Side-chain edits in a minibinder against Rad7

The surface covered by this binder consists of a short beta strand, the loops on either side of it and one face of a helix, with a mix of hydrophobic and charged side chains. It belongs to the UV-damaged DNA-binding protein Rad7 from an unclassified Coemansia.

Target sequence, possibly a single domain: MAAFFARRNGFTRVDLGRCYMLTDNAVQELVRHSGATLRHLSLNSVDDSLTQNGLLALAGQMFEQCVGGKEPRLAEQTLGCVGLEVLDVSWVRSTTDNVLETVVSQCKRLASISVYGCGSVSAFAPVRPGLKYVGRECDTL

Starting binder, 64 residues: MEEFEEDEIERRLRARNQDAVMEVLRRFLAEAASDDDDVEQELTIRPVGDGGIYVKYVRRRRRR

Folding the sequences together gives this model.
Amino acid sequence: MAAFFARRNGFTRVDLGRCYMLTDNAVQELVRHSGATLRHLSLNSVDDSLTQNGLLALAGQMFEQCVGGKEPRLAEQTLGCVGLEVLDVSWVRSTTDNVLETVVSQCKRLASISVYGCGSVSAFAPVRPGLKYVGRECDTL
Amino acid sequence: MEEFEEDEIERRLRARNQDAVMEVLRRFLAEAASDDDDVEQELTIRPVGDGGIYVKYVRRRRRR
């Protein structure tokens, strides 16, 4: 099962908040199923096993899980969540300015990203007209 | 004014580990597919106390 076309009838809103045990694969499967339809996604506190590679799935970058400690390889590239408008990654500490650059670039409809507790998200996070960050530490001092 | 018709399923399932939550997600991904462009689907999954899983699935049909 190498590649799947995004379904027109997938989920529009998904809330996986506090599902701290989910891994990158969960986000990858969600994006394969519903990437074309998602407008709102919460991964709030999905923070034990979710890495930057799982977040990159939102931009369509599907990294292969590698056994034995080898570096993951990009296995597939899709369009990602092109219609995503609202993203909550609060307390997902793997969220960085670099990851957000990729996600924001691909998810051109993003208007709101909640980043409470994301200490690696700074004033240098990507900017775009109509995009706001909620809960960014540099905004609240 | 347009209104949505909703079907809502709320379930509390026992979840013991990461695989159980992932299995629930996969089942809803497999079962909730629809070819109707006027249908919006929402999914909430929450771990709850004592290892259970709360699931809320809402399906809204747009009328135009």

The binder began with its helix against the target and its second strand paired with the target's strand. All structures here were modeled, so every effect on binding is a prediction rather than a measurement. Each variant was made from the working design, meaning the best one so far. Target residues are labeled as such; all others are the binder's.

1. R26H/S34H left predicted affinity about the same. H26 replaced a salt bridge to target E29 with a hydrogen bond, while H34 lost serine's contacts with target N9. Neither original interaction appeared essential, and the starting sequence remained the working design.

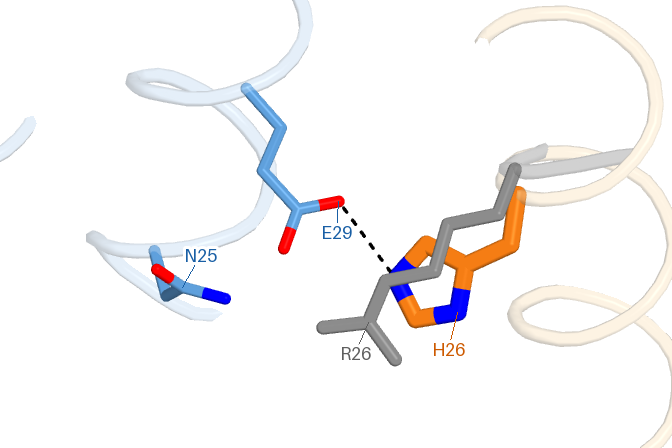
R26H near target N25 and E29, with the old side chain gray, the new one orange and target residues blue. Each close-up shows one of several predicted models, with close polar atoms joined by dashes; only those that persist from model to model count as bonds in the text.

2. E42V/L43A/Y57G was strongly disfavored by the calculation. E42 had formed a salt bridge with target R13, and both L43 and Y57 had rested against target F11. The variant could not be placed reliably. Stripping hydrophobic cover from that phenylalanine is a plausible cause, though the edits were not separated.

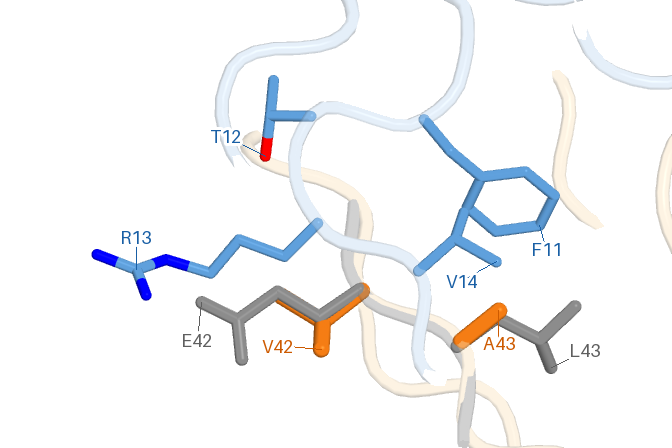
L43A and E42V beside target F11, T12, R13 and V14.

3. With S34D/I45N, predicted affinity fell sharply. S34 had contacted target N9, while I45 had lain against target L16 and C19 and shared a backbone hydrogen bond with target D15. No dependable bound structure emerged, perhaps because asparagine's polar amide suits that hydrophobic spot poorly.

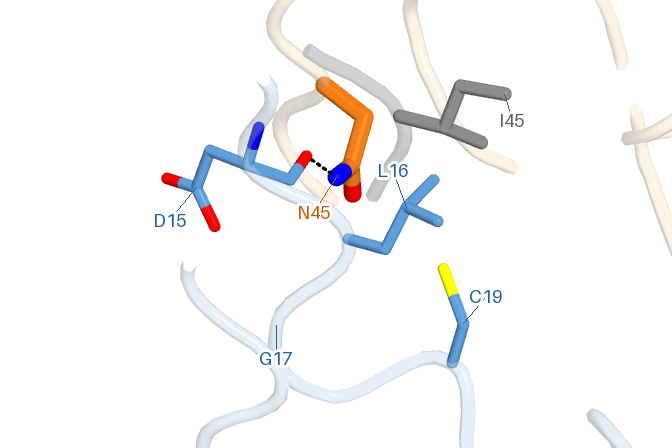
I45N with target D15, L16, G17 and C19.

4. S34L/I45Y was expected to hurt badly. The same contacts were at stake, and the binder's placement was again uncertain. Tyrosine offers plenty of nonpolar surface, so its bulk or hydroxyl may have been the difficulty, although S34L could have contributed.

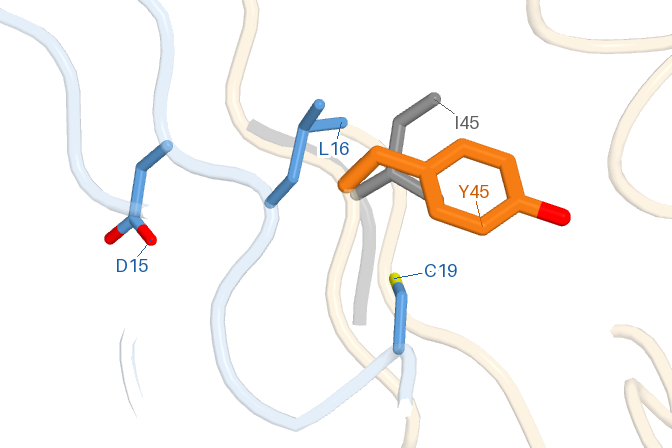
I45Y with target D15, L16 and C19.

5. Q18H/V21W/L43Q brought a large fall in predicted affinity. Q18 had touched target M21, V21 had nestled among target C19, M21 and L22, and L43 had covered target F11. With no trustworthy model of the complex, crowding by tryptophan and added polarity at 43 remain only possible explanations.

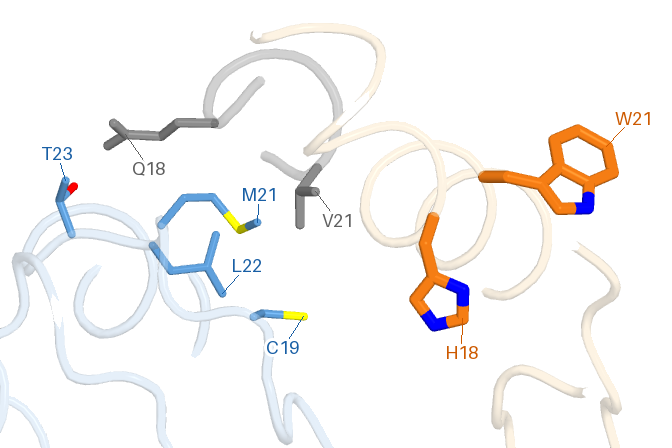
V21W and Q18H near target C19, M21, L22 and T23, with the variant overlaid on the earlier design's pose.

6. F28L/D37P made little difference to the calculation. F28 had only grazed target F11, and leucine made no lasting contact. Proline gave up the salt bridge from D37 to target R8, while Q18 picked up target T23. That loop salt bridge seemed dispensable, but neither edit was kept.

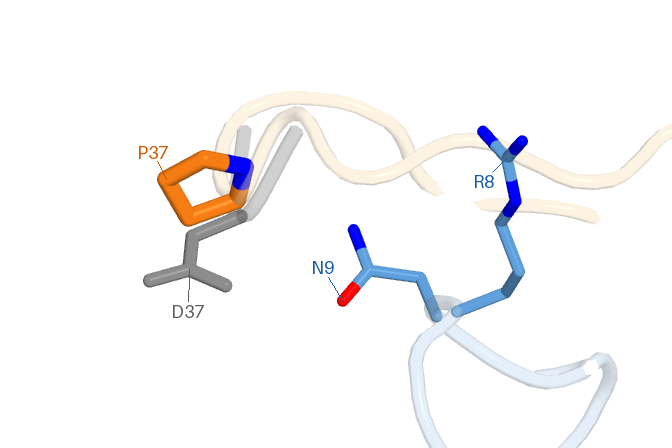
D37P beside target R8 and N9.

7. With L29M/I45L, predicted affinity rose, and this became the working design. On the helix, M29 kept leucine's contacts with target F11, L30 and H33 and also reached target E29, against which R26 stopped packing. On the strand, L45 held target D15 and L16 but lost target C19, and P47 gained target M21. Methionine's flexible reach may have helped, though either edit could be responsible.

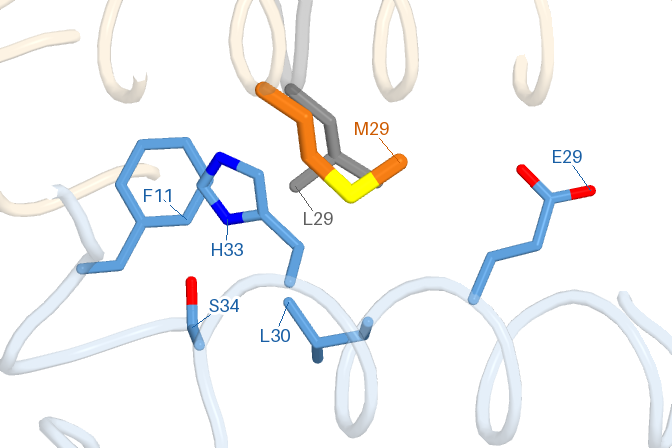
L29M among target F11, E29, L30 and H33.

8. L45H/P47Q was heavily disfavored by the calculation. L45 had sat against target L16, and P47 against target R18, C19 and M21. No reliable binding arrangement was found, consistent with this end of the strand needing nonpolar side chains.

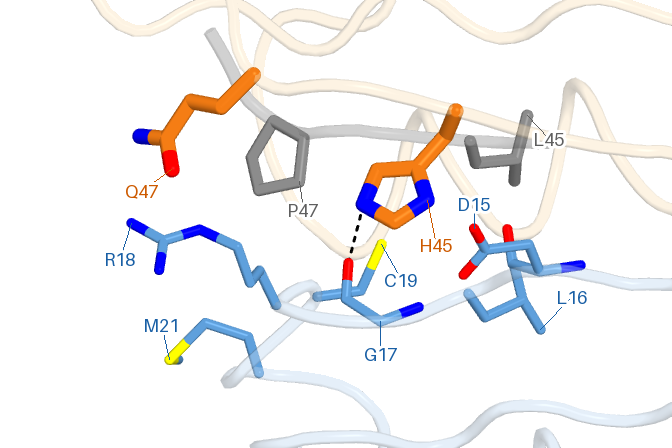
L45H and P47Q along target D15 through C19 and target M21.

9. R16P/Q18P/D37L was expected to help, and all three edits were carried forward. P16 stayed off the target, P18 preserved the contact with target M21, and L37 brushed target R7, R8 and N9. M22 traded target L22 for target E29. These modest changes explain little; the prolines may have stiffened the start of the helix and the loop before it.

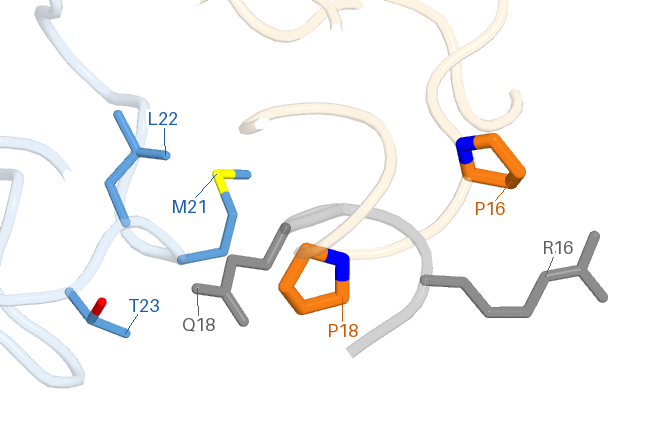
Q18P and R16P with target M21, L22 and T23.

10. R11I/V21L lowered predicted affinity. Position 11 had no stable target contact in either form. L21 met target C19 in place of valine's partners, target M21 and L22, although M22 regained the latter. The longer side chain may have fitted this loop less well.

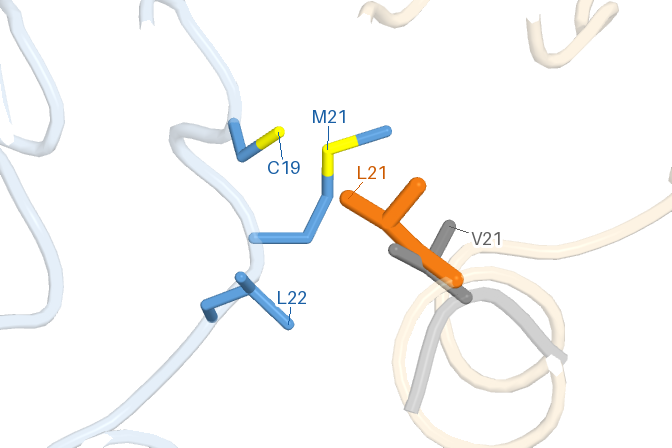
V21L beside target C19, M21 and L22.

11. For V21I/L43G, predicted affinity dropped steeply. I21 kept valine's contacts. G43 retained the backbone hydrogen bonds to target R13 and D15 but had no side chain to offer target F11, which M29 also lost. New contacts from L25 and F28 did not compensate. Lost packing and glycine's flexibility within a strand are the likeliest causes.

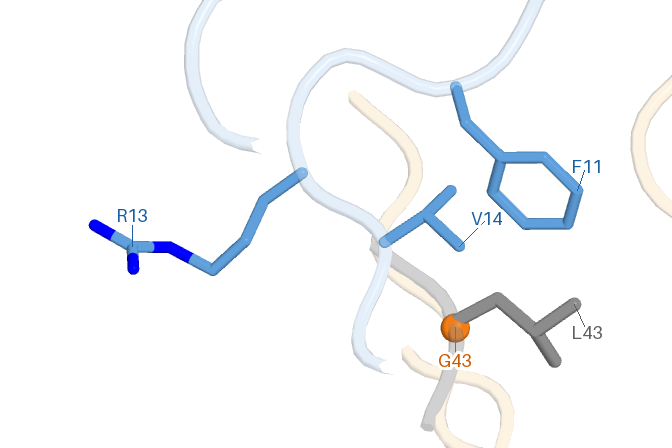
L43G with target F11, R13 and V14.

12. D35E/D36P was favored by the calculation and joined the working design. E35 lightly touched target N9, and P36 kept the backbone hydrogen bond to that residue. Nearby, A33 settled against target R8 and L37 against target R7, suggesting that the edited loop presented its neighbors better.

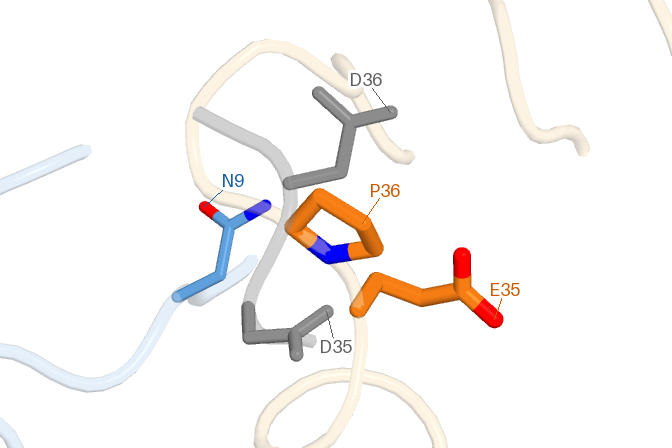
D35E and D36P near target N9, with the old binder overlaid on the new pose.

13. N17T/V21L/F28A was expected neither to help nor to hurt, and was not kept. L21 held target L22, but both it and P47 lost target M21, which T17 now skimmed. A28, like phenylalanine, made only glancing contact with target F11. Leucine at 21 was thus tolerated in this combination.

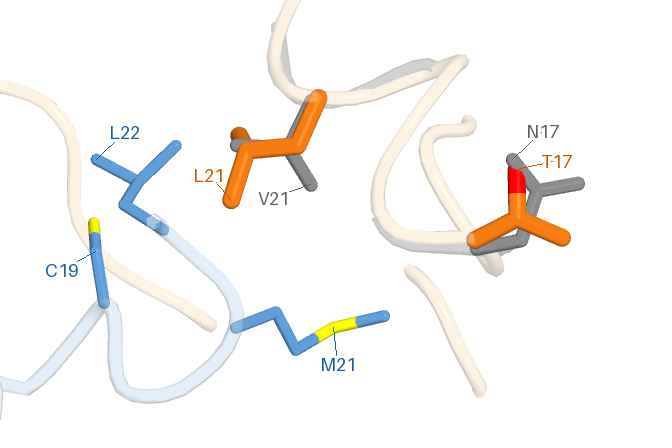
V21L and N17T near target C19, M21 and L22.

14. After E2S/E23R/V48L, predicted affinity was essentially unchanged, and the working design stood. None of these positions engaged the target steadily before or after, which probably explains why even a charge reversal on the helix went unnoticed.

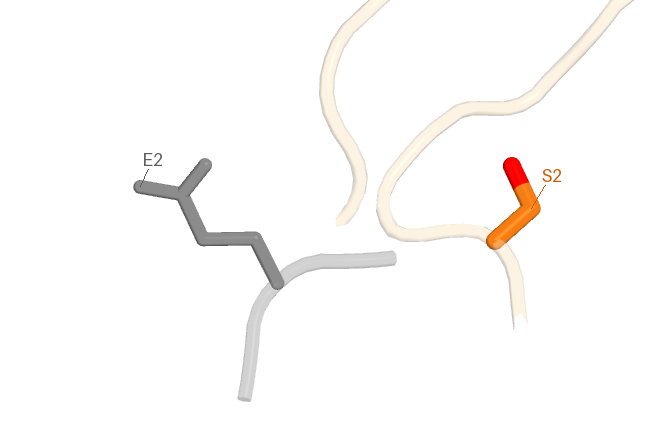
E2S, with the old binder overlaid on the new pose and no target residue near enough to draw.

15. P18F/M29S/Y57D was expected to hurt greatly. Of methionine's partners, S29 kept only target H33, and D57 scarcely reached target F11. F18 contacted target L22 and A26 instead of target M21, while V21 lost its packing. Both thinner cover around target F11 and disruption at the start of the helix could have contributed.

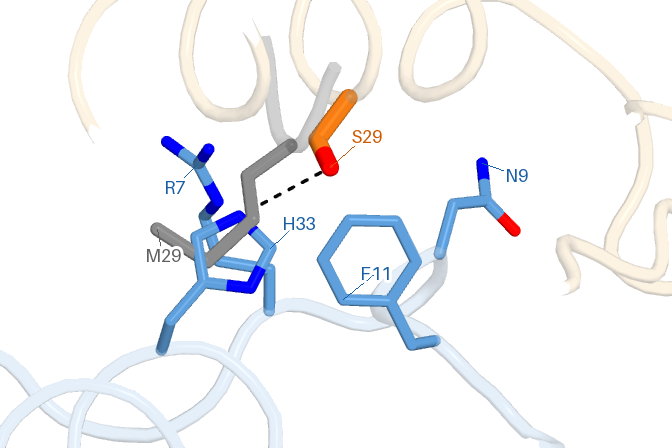
M29S with target R7, N9, F11 and H33, the old binder overlaid on the new pose.

16. E35D/L37E/L45Y sent predicted affinity far down. Y45 kept leucine's contacts and added target C19, so its own contacts do not explain the fall. E37 had only a loose hold on target R7 and N9; A33 lost target R8, P36 its hydrogen bond to target N9, and M29 target L30. The loop edits or tyrosine's bulk may have unsettled the wider interface.

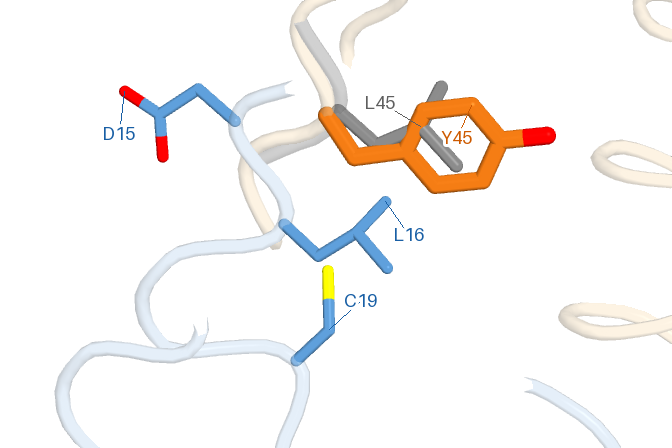
L45Y beside target D15, L16 and C19.

17. D7E/V21L was disfavored by the calculation. Position 7 stayed out of contact, while L21 lost target M21 and only grazed target L22. This again suggested that valine fits better, although V21L was never tried alone and its companions in variant 13 may have offset a cost.

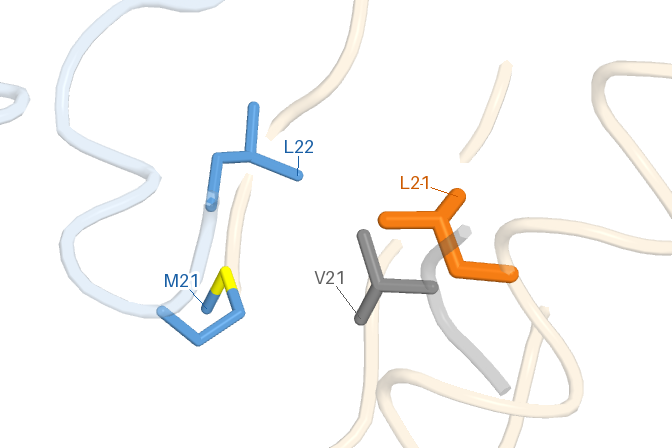
V21L with target M21 and L22.

18. M1G/F28A was neutral in the calculation and was not adopted. Position 1 made no lasting contact, position 28 remained at the fringe of target F11, and A33 gained a backbone hydrogen bond with target N9. The ring at 28 apparently added little.

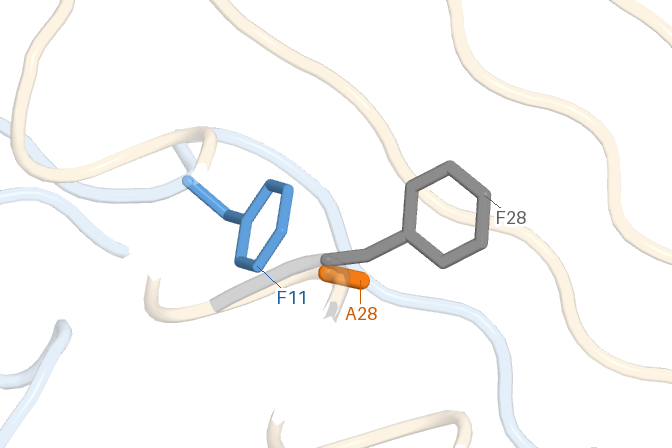
F28A near target F11.

19. With F28Q/S34W/E40H, predicted affinity fell. Q28 still brushed target F11, W34 stayed clear of the target, and H40 kept glutamate's contact with target T12. Other residues even gained contacts, so the modeled interface does not account for this result.

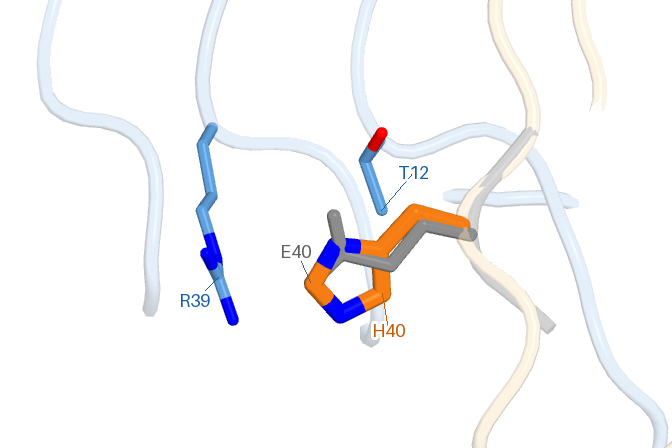
E40H with target T12 and R39.

The best design overall was variant 12, carrying R16P/Q18P/L29M/D35E/D36P/D37L/I45L. The calculation favored it far above the start and modeled its interface with confidence.

Final sequence: MEEFEEDEIERRLRAPNPDAVMEVLRRFMAEAASEPLDVEQELTLRPVGDGGIYVKYVRRRRRR

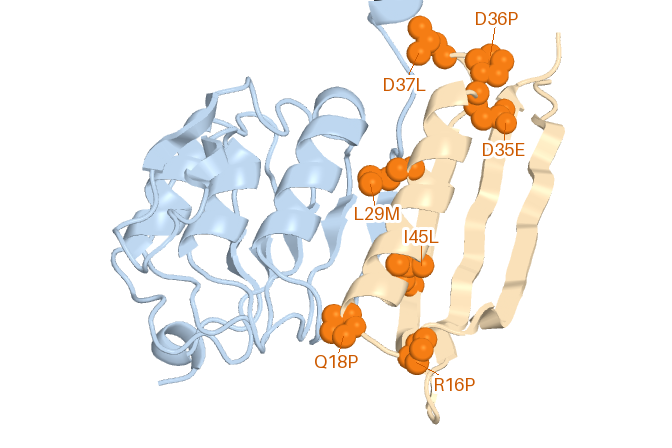
The final complex, with the target pale blue, the binder pale orange and side chains that differ from the start as orange spheres.

For this target, the predictions favor a paired strand backed by hydrophobic side chains. Q41, L43 and L45 supply backbone hydrogen bonds to target T12, R13 and D15, while M29, L43 and Y57 surround target F11 with large, mostly nonpolar groups. Position 45 suits leucine or isoleucine against target L16. Compact residues, namely P18, V21 and P47, suit the loop around target M21, and the E35, P36 and L37 loop is favored beside target R7 to N9.

The predictions argue against small or polar replacements at 29, 43 and 57, polar or aromatic ones at 45, and probably leucine or tryptophan at 21. Because edits came in groups, these preferences are inferences. Variants that gave up the salt bridge to target R8 or E29 showed little predicted cost, so the hydrophobic contacts and strand pairing look like the features to preserve first.